Designing a nanobody against 1-pyrroline-5-carboxylate dehydrogenase

The target, 1-pyrroline-5-carboxylate dehydrogenase from Gammaproteobacteria: MIKQIFSVDLYIRIYANKYIIRDITNPAAPEQTFESPDAFTTERLLVGRFSVGESVLKNAIKVFCSKKWLTPSPRVLIQPMDMTEGGLSEVEDRLFRELALGAGARKVVIWVGKELSVIEAQEKLDTKG

The starting nanobody, numbered sequentially along the chain: EVQLVESGGGLVQPGGSLRLSCAASGGTVSIYDIGWFRQAPGKEREFVAAIFSDPNTRAYADSVKGRFTISADNSKNTAYLQMNSLKPEDTAVYYCAKIEDYKLSDWGQGTLVTVSS

A model of the two together, with the target as the first chain:
Amino acid sequence: MIKQIFSVDLYIRIYANKYIIRDITNPAAPEQTFESPDAFTTERLLVGRFSVGESVLKNAIKVFCSKKWLTPSPRVLIQPMDMTEGGLSEVEDRLFRELALGAGARKVVIWVGKELSVIEAQEKLDTKG
Amino acid sequence: EVQLVESGGGLVQPGGSLRLSCAASGGTVSIYDIGWFRQAPGKEREFVAAIFSDPNTRAYADSVKGRFTISADNSKNTAYLQMNSLKPEDTAVYYCAKIEDYKLSDWGQGTLVTVSS
Repeated sequence: MIKQIFSVDLYIRIYANKYIIRDITNPAAPEQTFESPDAFTTERLLVGRFSVGESVLKNAIKVFCSKKWLTPSPRVLIQPMDMTEGGLSEVEDRLFRELALGAGARKVVIWVGKELSVIEAQEKLDTKG
Repeated sequence: EVQLVESGGGLVQPGGSLRLSCAASGGTVSIYDIGWFRQAPGKEREFVAAIFSDPNTRAYADSVKGRFTISADNSKNTAYLQMNSLKPEDTAVYYCAKIEDYKLSDWGQGTLVTVSS
């Protein structure tokens, strides 16, 4: 179908100074790890150096979109894997949304909780909001 | 204008190591924003690893994470892929290419890695 060849769905787990990303459009695809030797994690914020975190994520998206023969327009599910005690503040939620949008996403869903299966991640992206 | 040339492939036993090189010449003299890809017979080309300089970013496919290490020596215009703990599943022709915003470009000719007893 035309929609399938024009879209990419990414499940992005954020750890200290790295992203682990899965293309959940293709459930059989392996995960890929993107490391940032120039730290974006600070003592108090998982993505404390926003410009570094955004640019690393932009590079990561190039890897997924460079494999596609059509326009990459990813929907992304962002899951911070650290520094979430007490839940995600409104400022942090906004930060992760801006991070993903700045890196090239067309839709962003934020999830905090247990690591999701491919099917669970697809369901989150398909829900409104 | 930019030419990428892979080298360092060969026959190696399971558990062995190889280091591949991706040397750049012509055009801009920078060996960053490149990726390693591989293609086994009858299969599609797949991502292996990538290195970016700005920001400094290193990427690995899950199947090679912990076994392969990507690096670059800009003074030699060469990127390296250190492959340790090689498995028969790593048998493929390995290519390097420039990673751009919407395409992979300047592909090298490839270097064959065979992991076999």

All structures and binding effects here come from computation, and none has been measured.

1. In the binder's CDR2, N56 rests against the target's P37, and R58 pairs its backbone with that of the target's E35. How should a design with N56R and R58K rank against the starting nanobody, its parent? Far below it in predicted binding. No reliable pose emerges, so there are no new contacts to inspect. Lysine can make the same backbone hydrogen bonds as arginine, which leaves the failure without an obvious cause. The parent stays.

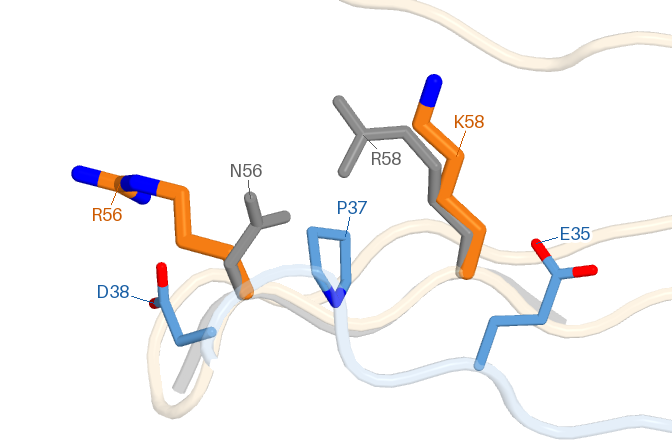
N56R and R58K laid onto the parent's pose near the target's E35, P37 and D38, with old side chains gray, new ones orange and target residues blue. These views use one predicted model apiece and draw its polar contacts as dashes; the text counts only contacts that most of the models share.

2. Neither S53 in CDR2 nor Y102 in CDR3 keeps steady contact with the target. Are S53R and Y102Q together predicted to weaken or strengthen the association? They strengthen it. R53 still has no regular partner, while Q102 brushes the target's C65, S66, W69, L70 and T71. The binder's K65 loses its salt bridge to the target's E35. A flexible glutamine may fit this patch more easily than a tyrosine ring, but neither substitution can be credited alone. Both are carried into the new parent.

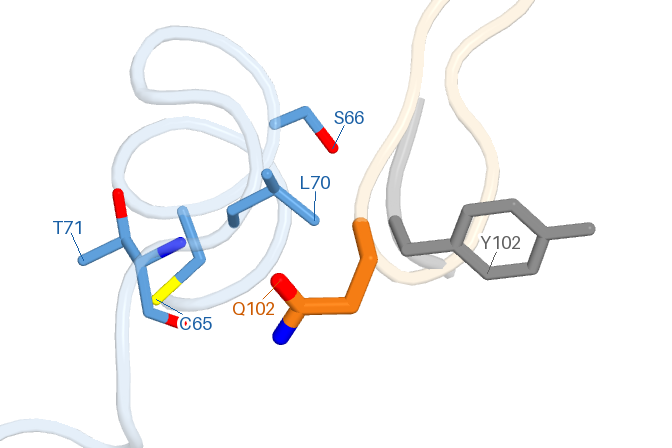
Y102Q beside the target's C65, S66, L70 and T71.

3. The binder's A50 has no steady target contact, and its A59 lies against the target's F34. Would A50L with A59Q be expected to raise or lower binding? Lower it sharply, most likely. The complex can no longer be modelled with confidence. Both substitutions replace a methyl group with something much larger, so crowding is a plausible cause, either against F34 or within the nanobody. Both are dropped.

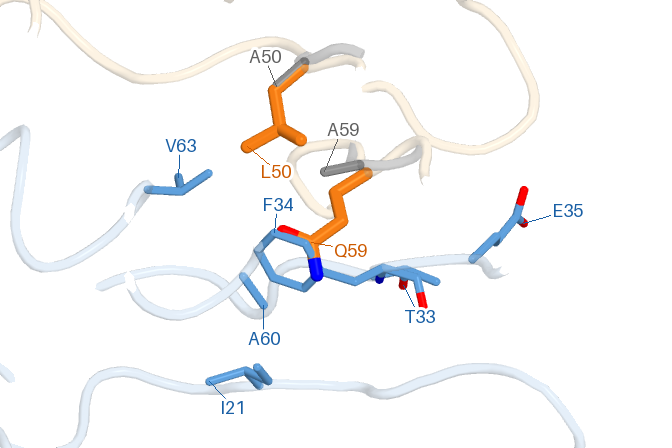
A50L and A59Q laid onto the parent's pose, with the target's I21, T33, F34, E35, A60 and V63.

4. K103 in CDR3 only grazes the target's S66. Where should K103G rank against the parent? Below it, by prediction. The glycine makes no steady contact, and although the binder's K65 regains its salt bridge to the target's E35, the binder's T57 loses its hydrogen bond to the target's N59. Glycine gives a backbone extra freedom, so a looser CDR3 may shift how the whole nanobody sits. Lysine is retained.

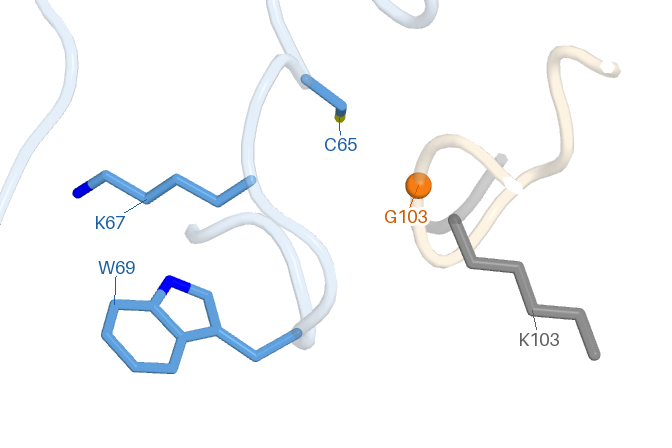
K103G near the target's C65, K67 and W69.

5. Now take A50 again, which has no steady partner, along with CDR3's L104, which packs against the target's S66. Do A50V and L104V weaken or strengthen the modelled association? They weaken it greatly, leaving no dependable pose. Both designs that enlarge position 50 have now fared badly, which hints at limited room there, although each carries a second substitution. The parent is unchanged.

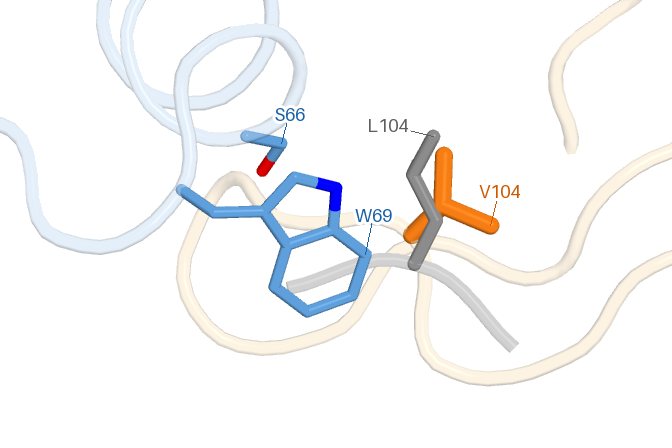
L104V laid onto the parent's pose near the target's S66 and W69.

6. The binder's F52 packs against N59 and V63 on a target helix, while its L104 meets the target's S66. Should we expect F52L with L104T to raise or lower binding? Lower it, and by a wide margin. No convincing pose is found. Leucine is hydrophobic but lacks the broad, flat face that phenylalanine can lay against a helix. That may be the cost, though L104T could share the blame. Neither is kept.

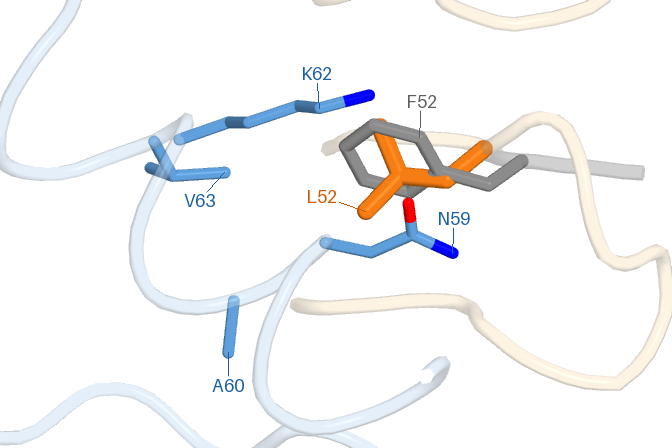
F52L laid onto the parent's pose beside the target's N59, A60, K62 and V63.

7. In CDR3, I99 leans on the target's K62 and L104 on its S66. How does a design with I99V and L104Q compare with the parent? It ranks higher in predicted binding. V99 packs against both K62 and V63, while Q104 has no steady contact. Elsewhere, the binder's Q102 gains a hydrogen bond to the backbone of the target's V63, its P55 gains a backbone hydrogen bond to the target's N59, and its K65 again pairs with the target's E35. The smaller valine may let CDR3 settle closer to the helix, and polar glutamine may suit a position facing water. Their shares cannot be separated, but leucine at 104 appears dispensable. This design becomes the parent.

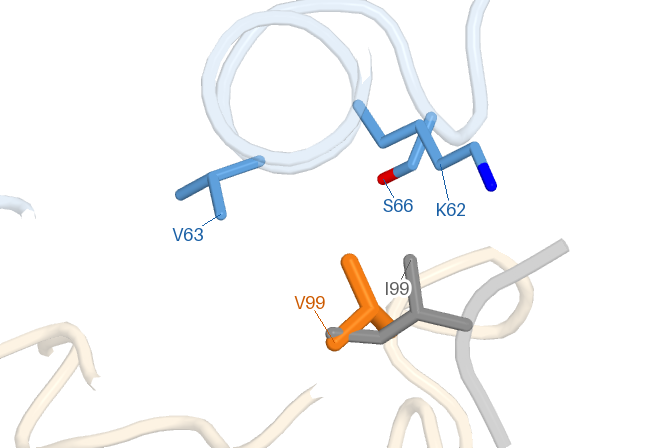
I99V beside the target's K62, V63 and S66.

8. The binder's T57 packs against the target's N59 and hydrogen-bonds to it, whereas D106 in CDR3 has no steady partner. What do T57G and D106E do to the predicted association? They weaken it severely, and the binder's placement becomes uncertain. Glycine removes both the hydroxyl and the packing surface of threonine, and may loosen CDR2. That seems the likelier cause, though D106E is not tested alone. The parent stands.

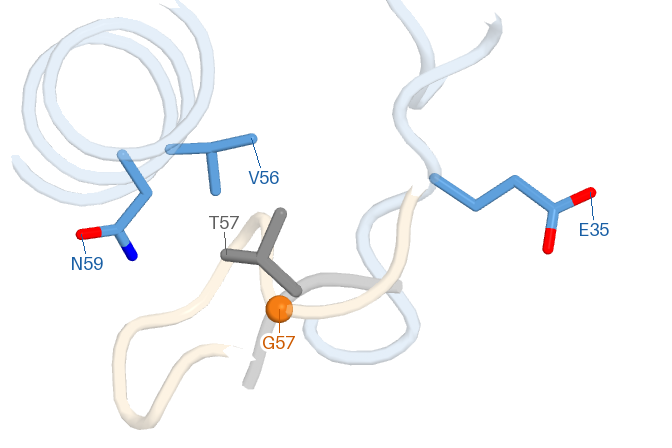
T57G laid onto the parent's pose near the target's E35, V56 and N59.

9. Return to the binder's N56, which rests on the target's P37. Is N56M likely to raise or lower binding? Raise it, according to the prediction. M56 makes a backbone hydrogen bond to the target's S36. A methionine side chain is not needed for such a bond, so its benefit is probably indirect, perhaps through how CDR2 sits against this target loop. Since a long side chain fits here, length alone is unlikely to explain the poor showing of the N56R design. N56M joins the parent.

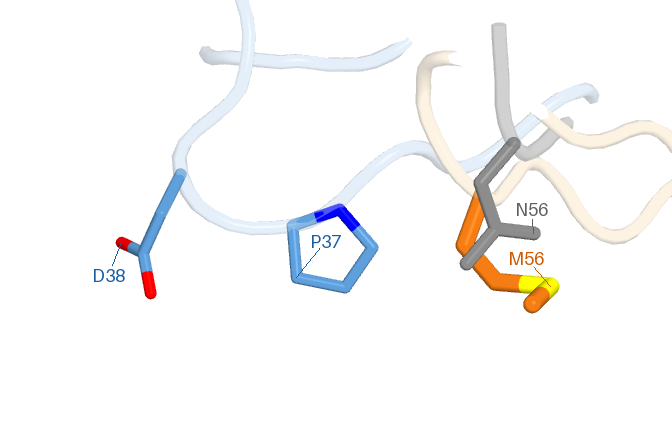
N56M near the target's P37 and D38.

10. D54 in CDR2 lightly touches the target's S55, and V99 in CDR3 packs against its K62 and V63. Where should D54P with V99T rank? Far below the parent in computed binding, with no trustworthy pose. Proline restricts the backbone and could bend CDR2 out of shape, while threonine puts a hydroxyl where valine offers a nonpolar surface. Either could be responsible, and both are discarded.

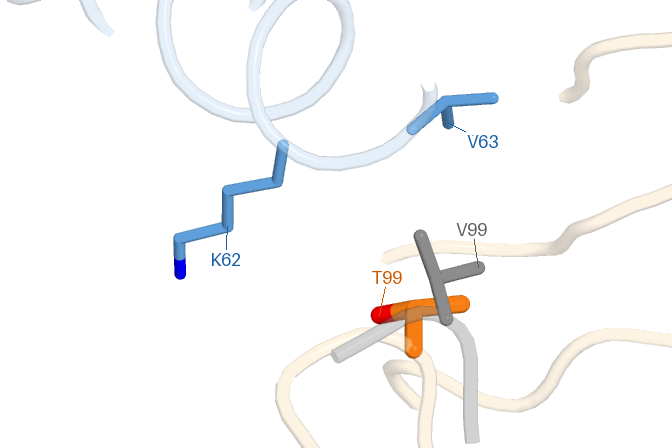
V99T beside the target's K62 and V63.

11. In the current parent, CDR2's R53 just reaches the target's N59, and P55 nestles against the target's A39, V52 and V56. Do R53K and P55Q weaken or strengthen the association? They are predicted to weaken it greatly. K53 has no steady contact. Q55 packs on the target's V52 and S55 but no longer on A39 or V56, and the binder's M56 loses its hydrogen bond to the target's S36. A compact, rigid proline probably suits this nonpolar patch better than a flexible amide does, though R53K may contribute. The parent is retained.

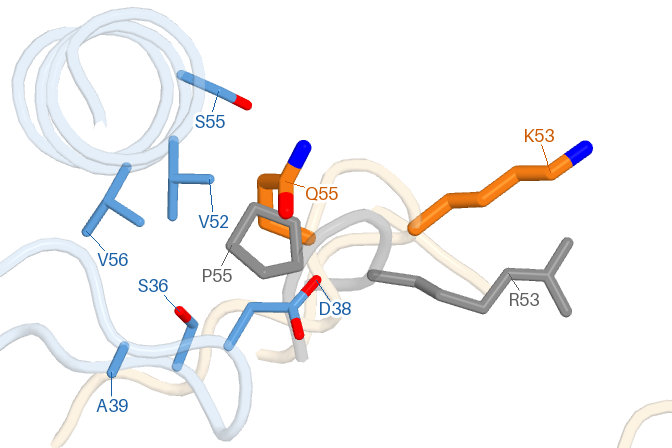
R53K and P55Q with the target's S36, D38, A39, V52, S55 and V56.

12. The binder's F52 now packs on the target's N59, and P55 occupies that same nonpolar patch. Would F52L with P55E be expected to raise or lower binding? Lower it steeply, most likely. No credible pose remains. Glutamate would bring a charge among alanine and valine side chains, while leucine again removes the aromatic ring. Both explanations agree with the earlier designs, and this pair cannot distinguish them. Neither substitution goes forward.

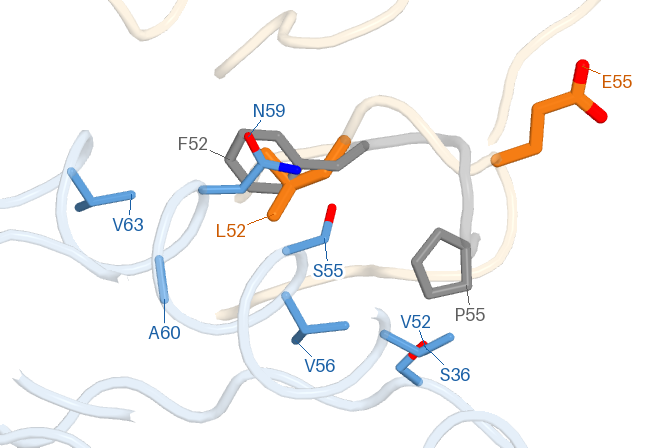
F52L and P55E laid onto the parent's pose, with the target's S36, V52, S55, V56, N59, A60 and V63.

13. In CDR3, V99 packs on the target's K62 and V63, and Q104 has no regular partner. How should V99T with Q104E rank against the parent? Far lower, as modelled. T99 only skims K62 and V63, and E104 finds no steady contact. The loop also loses D101's salt bridge to the target's K68, Q102's hydrogen bond to the backbone of the target's V63, and K103's packing on the target's W69. Threonine is close to valine in shape, so its polarity may be what unseats the loop, although the new charge at 104 could also do so. The parent stays.

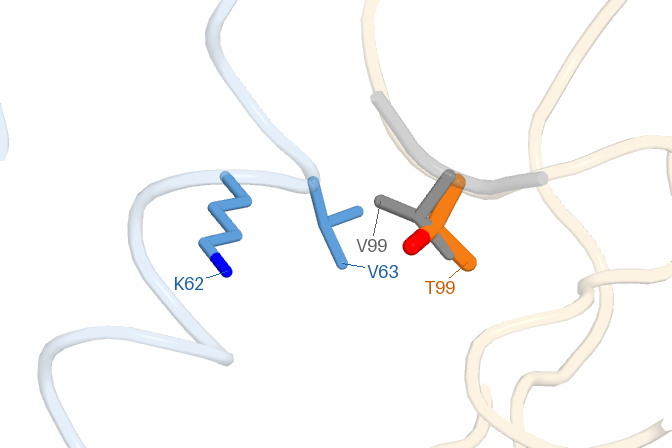
V99T with the target's K62 and V63.

14. The binder's P55 contacts the target's A39, V52 and V56, and its Q102 hydrogen-bonds to the backbone of the target's V63. Are P55L and Q102K predicted to weaken or strengthen the association? They weaken it drastically, and no pose can be assigned with confidence. Leucine is nonpolar but bulkier than proline, and it does not constrain the backbone in the same way. Lysine replaces a neutral amide with a positive charge near the target's own lysines. Either change could do the damage, and both are set aside.

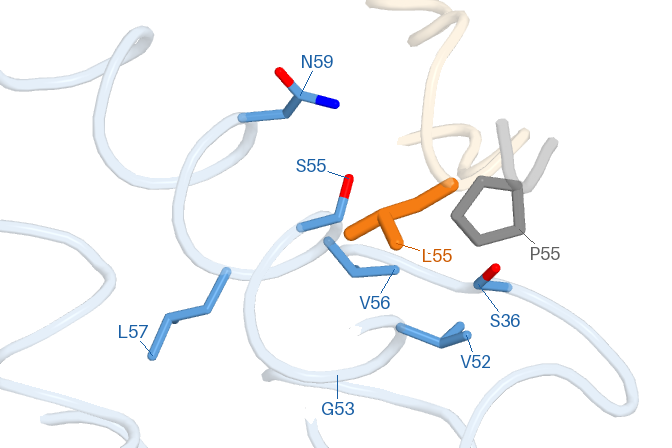
P55L laid onto the parent's pose among the target's S36, V52, G53, S55, V56, L57 and N59.

15. F52 in CDR2 packs against the target's N59. Should F52Y, which adds only a hydroxyl, raise or lower binding? The prediction is a large drop, with no reliable pose. This substitution stands alone, so the effect belongs to position 52. The hydroxyl may lack room or be buried without a partner. Together with the leucine designs, this suggests a site that fits phenylalanine closely. F52 is kept.

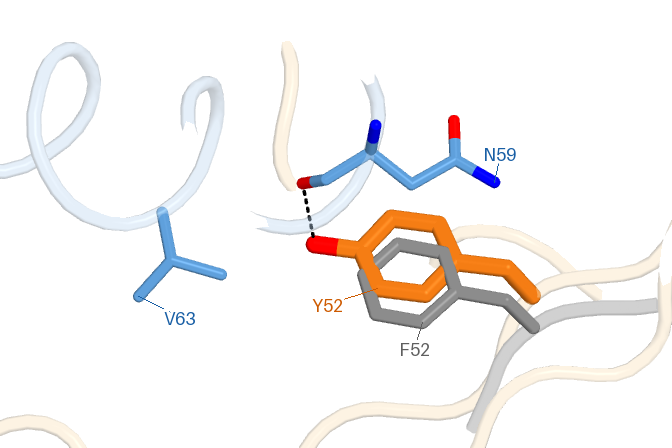
F52Y laid onto the parent's pose beside the target's N59 and V63.

The best design overall is the ninth, carrying S53R, N56M, I99V, Y102Q and L104Q. Its predicted binding is far better than that of the starting nanobody, and its interface is modelled with confidence.

Its sequence is: EVQLVESGGGLVQPGGSLRLSCAASGGTVSIYDIGWFRQAPGKEREFVAAIFRDPMTRAYADSVKGRFTISADNSKNTAYLQMNSLKPEDTAVYYCAKVEDQKQSDWGQGTLVTVSS

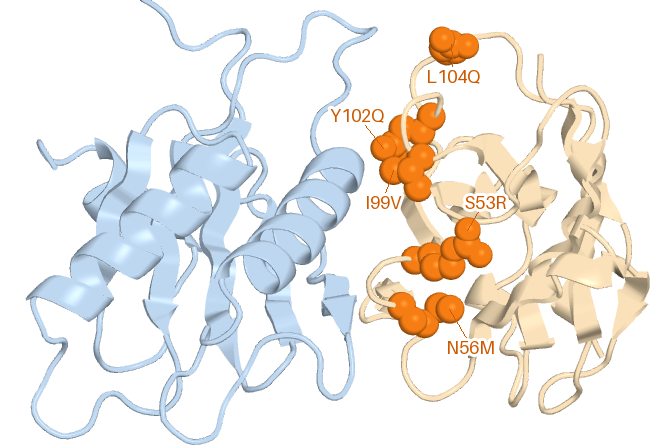
The final complex, with the target pale blue, the binder pale orange and side chains that differ from the start shown as orange spheres.

What, then, does this target want from a binder? The predictions favor backbone pairing along its exposed edge, with the binder's R58, Y60 and D62 meeting the target's E35, T33 and E31. Alongside, the binder's F47 packs on the target's Q32 and V63, a small A59 lies on its F34, and the binder's K65 forms a salt bridge with E35.

In CDR2 they favor phenylalanine at 52 against the target's N59, and proline at 55 against its A39, V52 and V56. Methionine at 56 and threonine at 57 both hydrogen-bond to the target's S36, the methionine through its backbone. In CDR3 they favor a small nonpolar residue at 99 against the target's K62 and V63, aspartate at 101 for its K68, glutamine at 102 for the V63 backbone, and lysine at 103 against its W69.

The clearest substitutions to avoid are F52Y and K103G, each predicted to hurt on its own. Enlarging the binder's A50 or A59, replacing P55, removing the side chain of T57 and making V99 polar also look unfavorable, though that evidence comes only from paired substitutions.